Redesigning an antibody Fv against proteasome assembly chaperone 3

The target was proteasome assembly chaperone 3, or a domain of it, with this sequence: MMEVQSTYPITKKGAVLLDGKHVDVALTTFEDRFLLVITQYQKFGTLVHVTRDNLPLDKREEIYSTRVLLGNDEPVTHVFARNIAKHVLKTHSKPLLLSIALEDYTPQVMKGIEKVIQDYLI

The starting design paired a heavy and a light variable domain: VH: QVQLVQSGSEVKKPGASVKVSCKASGYTFTDYPISWVRQAPGQGLEWMGWINPNNGNTKYGNNLQGRVTVTTDTSTATAYMEVRSLTSDDTAVYYCARNLGPIIFEEDPVWGQGTLVTVSS VL: DVVMTQSPLSLPVTLGQPASISCRSSQSLSYSGVGSFLNWFQQRPGQSPRRLIYKESERDSGVPDRFSGSGSGTTFTLKISRVEAEDVGIYYCMQSLQEPLTFGQGTKVEIK

Structure prediction before any mutation:
């Protein structure tokens, strides 16, 4: 019988070309949280803490609380963080620590990053 | 220890289908995509497609004209690859592999031992 | 699809001597800050493929330092500084920039 060896933290990282722009992506899974870094400049940028909220039983919708810990606190940052959390935290109660450094938050880049996360990182 | 163990060799007639299994052990199956690669006798490697077991997302190579389906059963930690409408050109060794994709994984890819599929009349 | 072209396709070598394999891609695999989306695999006779090099020049765990990768843009090279008997097999380059993942035709390395 082979026992699964604990290997935390586990890091998946790479780079993708999205809409002509280089984006570095790294997801590290810890025992107690996720760390996801998304950067175009090899910089940390804005740091966002995301948690999955438990709703009352008569409302079974998933809600994600976001809080900017460092950097610019803009509405698009929270929207992007929630969209990412829908995929990363769907089956997990761990919090997500998200570091985002993008030149622009265009819909094309954001959707491309979400797809990369869905297809390869989670 | 991470392992991928594939089903045994198969002999099929043209027009039939084949389904190869790839059982994973030694890691959390849903954490990593599984790719399928084939190698015809005396030929190079051809990537066929992949599946993410966590969400069921798939991608396929262009060469197989929609004849390939990849699936998983997360309860048994097993990936499957099916090729339909077989021809003699589909005679090959079929491999499953973990960590083979456009995202660069620093961990080494892990390959199954290969499954020979022979298509003959 | 990104086309990968290897040369030579057959490489007879003498034990202890260097060997060099070239790979060319139909589009650039090099991007600032990451290295290149280029990998090298070894397939020994009767075995599954094994990755030797990722990101153009990074050796995988347990790969001897006689293997080295280099290149940029569309042209890449795998070198074996001193060929050993265990190095016999077929070597493939593979691009990991985009799907479908594509391999070179392979280079068969054998001892003269």
């Amino acid at each position: 019988m082979m026992e699964v060896q604990s290997t935390y933290p586990i890091t998946k990282k790479g780079a993708v070309l999205l809409d002509g722009k280089h984006v570095d992506v790294a997801l590290t899974t810890f025992e107690d949280r996720f760390l996801l870094v998304i950067t175009q400049y090899q910089k940390f940028g804005t740091l966002v803490h995301v948690t999955r909220d438990n709703l009352p039983l008569d409302k079974r919708e998933e809600i994600y609380s976001t809080r900017v810990l460092l950097g610019n606190d803009e509405p698009v940052t929270h929207v992007f963080a929630r969209n990412i959390a829908k995929h990363v935290l769907k089956t997990h109660s761990k919090p997500l620590l998200l570091s985002i450094a993008l030149e622009d938050y265009t819909p094309q880049v954001m959707k491309g990053i979400e797809k990369v996360i869905q297809d390869y990182l989670i | 220890q991470v392992q991928l163990v594939q089903s045994g060799s198969e002999v099929k007639k043209p027009g039939a289908s084949v389904k190869v299994s790839c059982k994973a052990s030694g890691y959390t199956f849903t954490d990593y995509p599984i790719s399928w690669v084939r190698q015809a006798p005396g030929q190079g490697l051809e990537w066929m497609g992949w599946i993410n077991p966590n969400n069921g997302n798939t991608k396929y190579g262009n060469n197989l004209q929609g004849r390939v389906t990849v699936t998983t059963d997360t309860s048994t930690a097993t990936a499957y690859m099916e090729v339909r409408s077989l021809t003699s050109d589909d005679t090959a060794v079929y491999y499953c592999a973990r960590n083979l994709g456009p995202i660069i994984f620093e961990e080494d890819p892990v390959w199954g031992q290969g499954t020979l599929v022979t298509v003959s009349s | 699809d990104v086309v990968m072209t290897q040369s030579p396709l057959s490489l007879p070598v003498t034990l202890g001597q260097p060997a060099s394999i070239s790979c060319r891609s139909s589009q650039s695999l090099s991007y600032s800050g990451v290295g290149s989306f280029l990998n090298w695999f070894q397939q020994r006779p009767g075995q599954s493929p094994r990755r030797l090099i990722y990101k153009e020049s990074e050796r995988d765990s347990g790969v001897p330092d006689r293997f080295s990768g280099s290149g940029s843009g569309t042209t890449f090279t795998l070198k074996i500084s001193r060929v050993e008997a265990e190095d016999v097999g077929i070597y493939y380059c593979m691009q990991s920039l985009q799907e479908p993942l594509t391999f070179g035709q392979g280079t068969k390395v054998e001892i003269k």

Every structure and outcome here came from computational prediction, and nothing was measured. Numbering runs sequentially along each chain. Binder residues are labelled heavy or light, and residues without a chain label belong to the target.

The starting design straddled a target strand and the helix near the C-terminus. In CDR-H2, heavy W50 lay against D119 and Y120, while heavy N52, N55 and N57 hydrogen bonded to the end of that helix. CDR-H3 touched both Y120 and the strand's K12 and K13, and CDR-H1 also reached K12. Farther along, CDR-L1 rested on A15, L17 and H22, and light E99 in CDR-L3 hydrogen bonded to Y120.

Round 1. With heavy Y27I + heavy I103Y, engagement with the target was predicted to be impaired. Heavy Y27 in CDR-H1 had made no steady contact, whereas heavy I103 in CDR-H3 had packed against Y120. The variant could not be placed reliably, so its new contacts were unknown. A tyrosine may have been too bulky beside Y120, or losing the ring at heavy 27 may have unsettled CDR-H1.

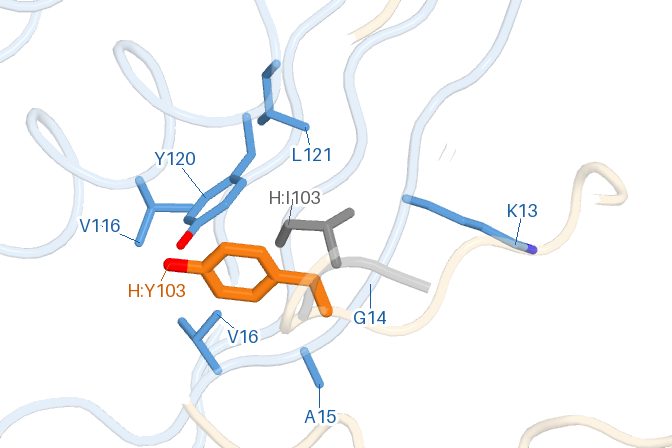
Heavy I103Y laid onto the earlier pose near target K13 to V16 and Y120, with the old side chain gray, the new one orange and target residues blue. Dashes in these pictures mark polar contacts in a single prediction; the discussion ignores those that don't recur across predictions.

Round 2. Heavy I103L + light V34L seemed to hurt predicted binding. The original side chains had rested on Y120 and, from CDR-L1, on H22, but the variant yielded no trustworthy pose. Both mutations kept the hydrophobic character while moving the branch point outward, which suggested that shape mattered at one or both sites.

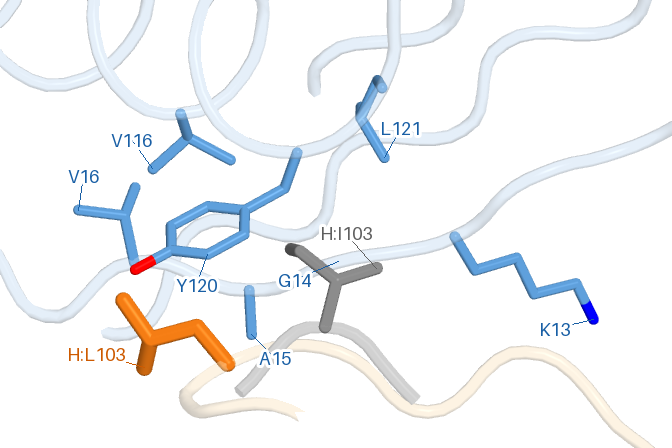
Heavy I103L beside target K13 to V16, V116, Y120 and L121.

Round 3. For heavy I103G, computed affinity decreased relative to the best design so far, and the placement was again uncertain. This mutation stood alone, so the loss could be assigned to heavy 103. Glycine removed the side chain that had met Y120 and probably made the loop more flexible too.

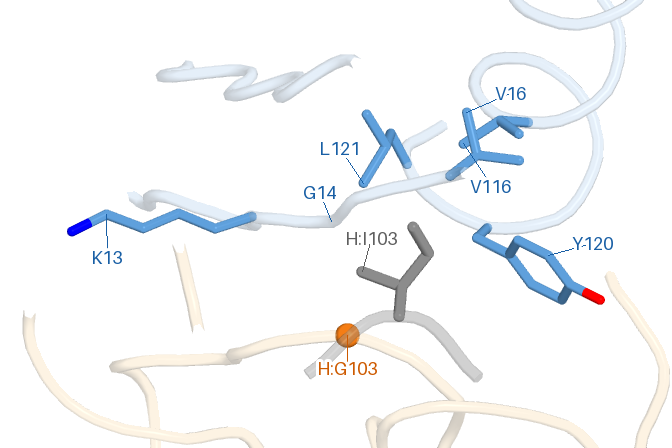
Heavy I103G near target K13, G14, V16 and Y120.

Round 4. The heavy Y27T + heavy E106Q variant was expected to bind more weakly than the best design so far. Heavy E106 in CDR-H3 had packed against K13 and formed a salt bridge with it. Glutamine keeps the length but lacks the charge. With no dependable pose, and the non-contacting heavy Y27 also replaced, the cause stayed open.

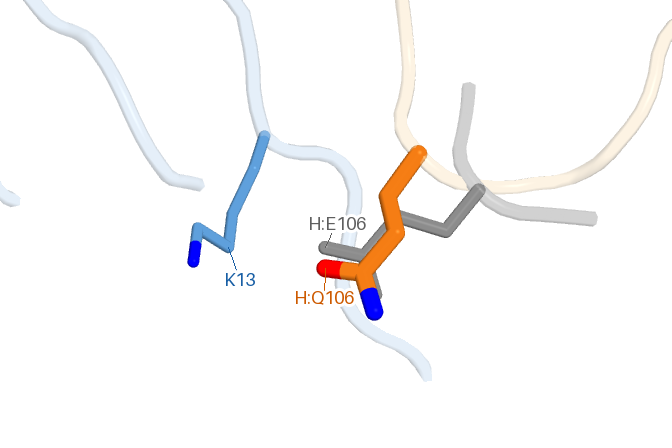
Heavy E106Q beside target K13.

Round 5. Heavy T30I + heavy N54D lowered the modelled affinity. Heavy T30 in CDR-H1 had only grazed I122, while heavy N54 in CDR-H2 had packed against it. No convincing pose emerged. Since I122 ends the target chain, an aspartate might have been repelled by its terminal carboxylate, though neither mutation was tested alone.

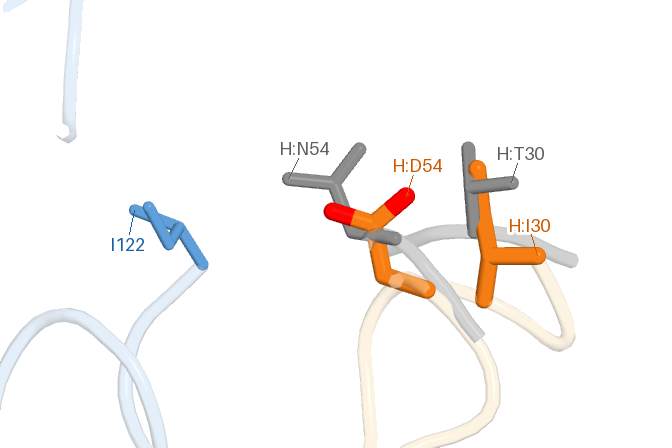
Heavy N54D and heavy T30I around target I122.

Round 6. When the binder took on heavy E106N alone, predicted engagement suffered. The shorter, neutral side chain could not keep the salt bridge to K13, and the model was too uncertain to show any replacement. In this background, heavy 106 appeared to need something that glutamate supplied. The starting design remained the best design so far.

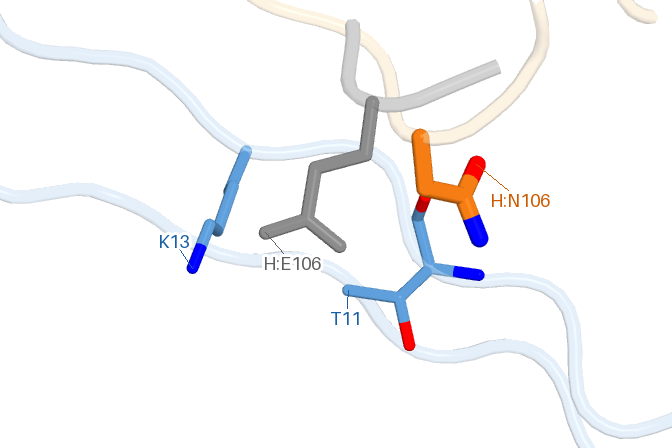
Heavy E106N near target T11 and K13.

Round 7. Light V34H seemed to make little difference to predicted binding. Valine had packed against H22, whereas histidine found no lasting contact. That suggested the original contact contributed little here. The mutation was not kept.

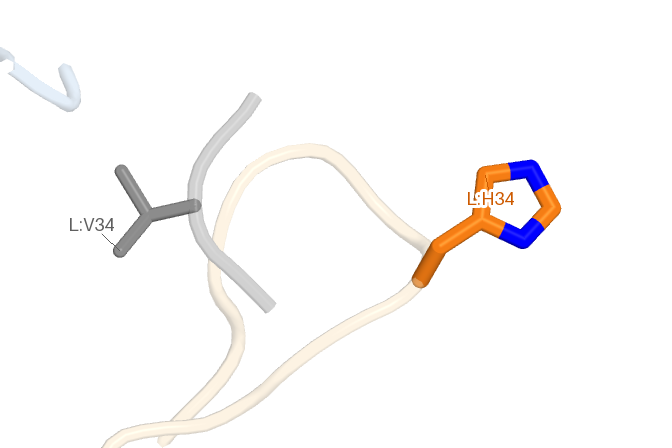
Light V34H, with the old binder laid onto the new pose and no target residue close enough to draw.

Round 8. For light Y31E + light E99D, computed affinity rose above that of the best design so far. Light Y31 had lain against L17, but glutamate instead packed on G20 and K21 and hydrogen bonded to the backbone of H22. An acid plausibly suited this polar stretch with its lysine. The shorter light D99 merely brushed Y120, losing the earlier hydrogen bond, while heavy I104 gained a backbone-to-backbone hydrogen bond with A15. The contacts pointed to light E31 as the likelier help, without isolating it. Both mutations were carried forward.

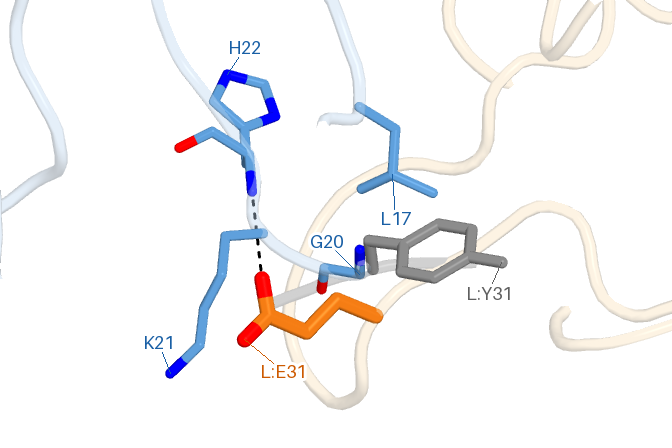
Light Y31E near target L17, G20, K21 and H22, with the old binder laid onto the new pose.

Round 9. The heavy I104L + light D99K variant was predicted to bind far more weakly than the best design so far. Heavy I104 had paired its backbone with A15, and light D99 had been just within reach of Y120. The variant had no credible pose. Leucine favors an extended backbone less than isoleucine does, and lysine reversed the charge at light 99, so either could have been responsible.

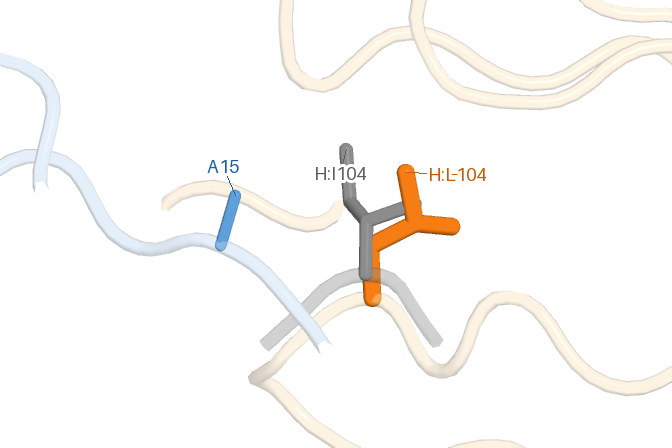
Heavy I104L beside target A15.

Round 10. Heavy N52Q + heavy E106Q sharply lowered the modelled affinity, leaving no reliable placement. Heavy N52 had hydrogen bonded to the backbone of Q118, D119 and I122, an arrangement that a longer amide might not fit. Heavy E106 had held K13 through packing, a salt bridge and a backbone hydrogen bond. Both sides of the interface changed together, so the loss could not be apportioned.

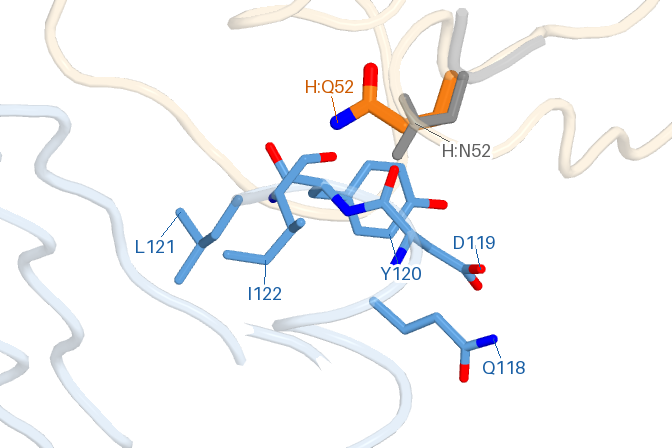
Heavy N52Q laid onto the earlier pose beside target Q118 to I122.

Round 11. With heavy P33N + light V34T, engagement was expected to be enhanced. In CDR-H1, heavy P33 had packed against Y120, whereas asparagine hydrogen bonded to the backbone of D119. Carbonyls at the end of a helix often lack partners, so a small hydrogen-bond donor plausibly suited the spot. Light T34, shaped much like valine, still rested on H22. Elsewhere, heavy F105 gained packing on K12, and light E31 added a salt bridge to K21 and a hydrogen bond to the target's Y41. The pair was kept, with the credit unresolved between them.

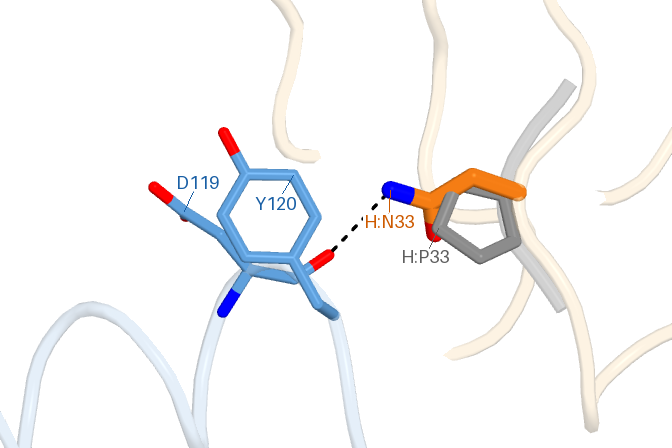
Heavy P33N beside target D119 and Y120.

Round 12. Heavy E106N + light D99E seemed to help predicted binding, and both were retained. Heavy N106 gave up the K13 salt bridge but hydrogen bonded to the backbone of T11 and K13 and packed on K12 and K13. Light 99 returned to its original glutamate and hydrogen bonded to Y120, as the aspartate had also been doing by then. CDR-H3 shifted: the backbone bond with A15 passed from heavy I104 to heavy I103, and heavy I104 settled against K13 and Y120. Heavy I103 lost its packing on G14, and heavy F105 its packing on K12. Heavy E106N had fared worse in round 6, so its value apparently depended on the surrounding sequence.

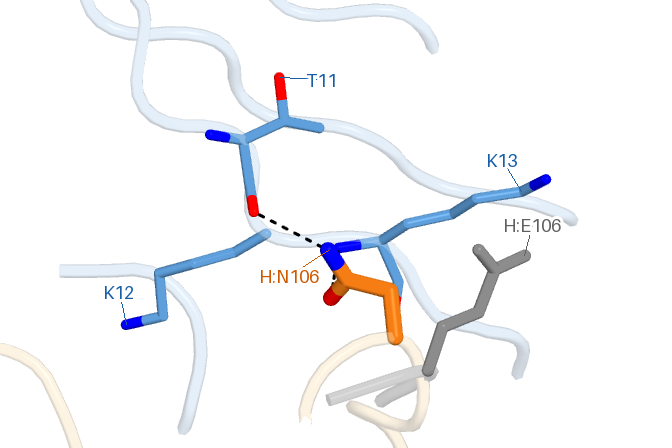
Heavy E106N alongside target T11, K12 and K13.

Round 13. For heavy D31I, computed affinity increased over the best design so far. This CDR-H1 position kept its backbone hydrogen bond to K12, and isoleucine added packing against I10 and K12. Lysine has a long hydrocarbon stem, so covering it and the nearby I10 probably offered more than the aspartate's charge had. This single mutation earned the credit and was kept.

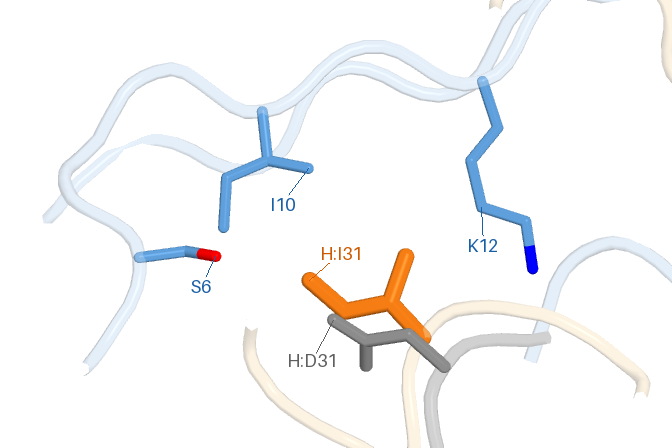
Heavy D31I near target S6, I10 and K12.

Round 14. The heavy N33Y + light T34N variant was predicted to bind much more weakly than the best design so far. Tyrosine traded the hydrogen bond to the D119 backbone for packing on Y120, while light N34 still touched H22. The A15 backbone bond reverted from heavy I103 to heavy I104, which lost its packing on K13 and L121. The large ring may have displaced CDR-H3, although a contribution from light N34 could not be excluded.

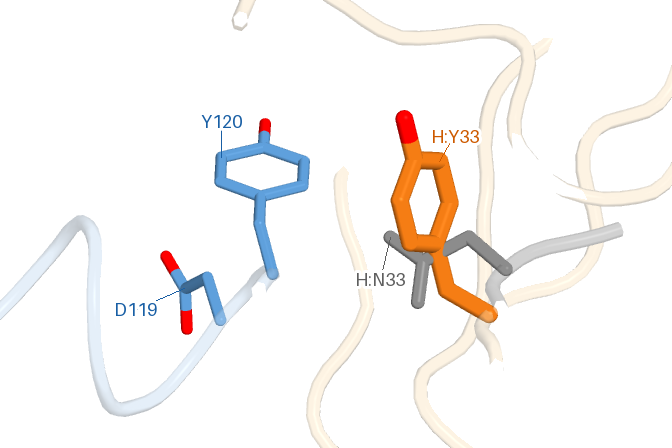
Heavy N33Y beside target D119 and Y120.

The best design overall came from round 13. It carried heavy D31I + P33N + E106N and light Y31E + V34T, had a confidently modelled interface, and was predicted to bind far better than the start. Its sequence was: VH: QVQLVQSGSEVKKPGASVKVSCKASGYTFTIYNISWVRQAPGQGLEWMGWINPNNGNTKYGNNLQGRVTVTTDTSTATAYMEVRSLTSDDTAVYYCARNLGPIIFNEDPVWGQGTLVTVSS VL: DVVMTQSPLSLPVTLGQPASISCRSSQSLSESGTGSFLNWFQQRPGQSPRRLIYKESERDSGVPDRFSGSGSGTTFTLKISRVEAEDVGIYYCMQSLQEPLTFGQGTKVEIK

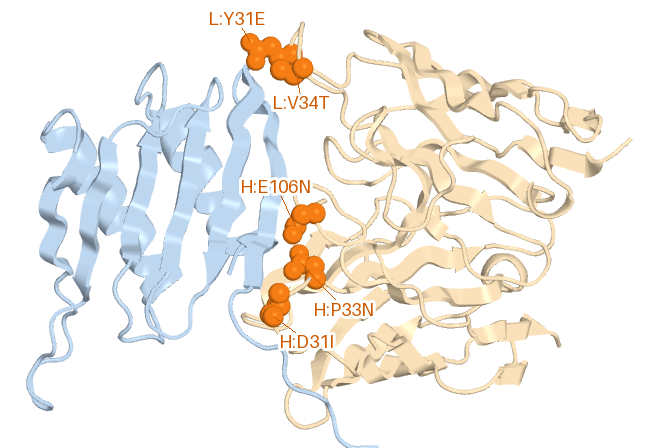
The final complex, with the target pale blue, the binder pale orange and side chains that differ from the start shown as orange spheres.

The predictions favored a binder that gripped the helix end and the neighboring strand together. At the helix, short amides at heavy 33, 52, 55 and 57 supplied hydrogen bonds, mostly to the target backbone. Y120 was surrounded by heavy W50, P102, I103 and I104, with an acid at light 99 as its polar partner. Along the strand, the models favored backbone pairing by CDR-H3, a hydrophobic side chain at heavy 31 against I10 and K12, and, in the later background, asparagine at heavy 106. On the light side, F37 covered A15 to L17, glutamate at light 31 suited K21 and H22, and valine or threonine served at light 34.

The clearest things to avoid were glycine at heavy 103 and asparagine at heavy 106 in the otherwise unchanged starting design. Paired mutations gave less certain warnings against other replacements of heavy I103, I104 or Y27, tyrosine at heavy 33, glutamine at heavy 52 or 106, an acid at heavy 54 and lysine at light 99.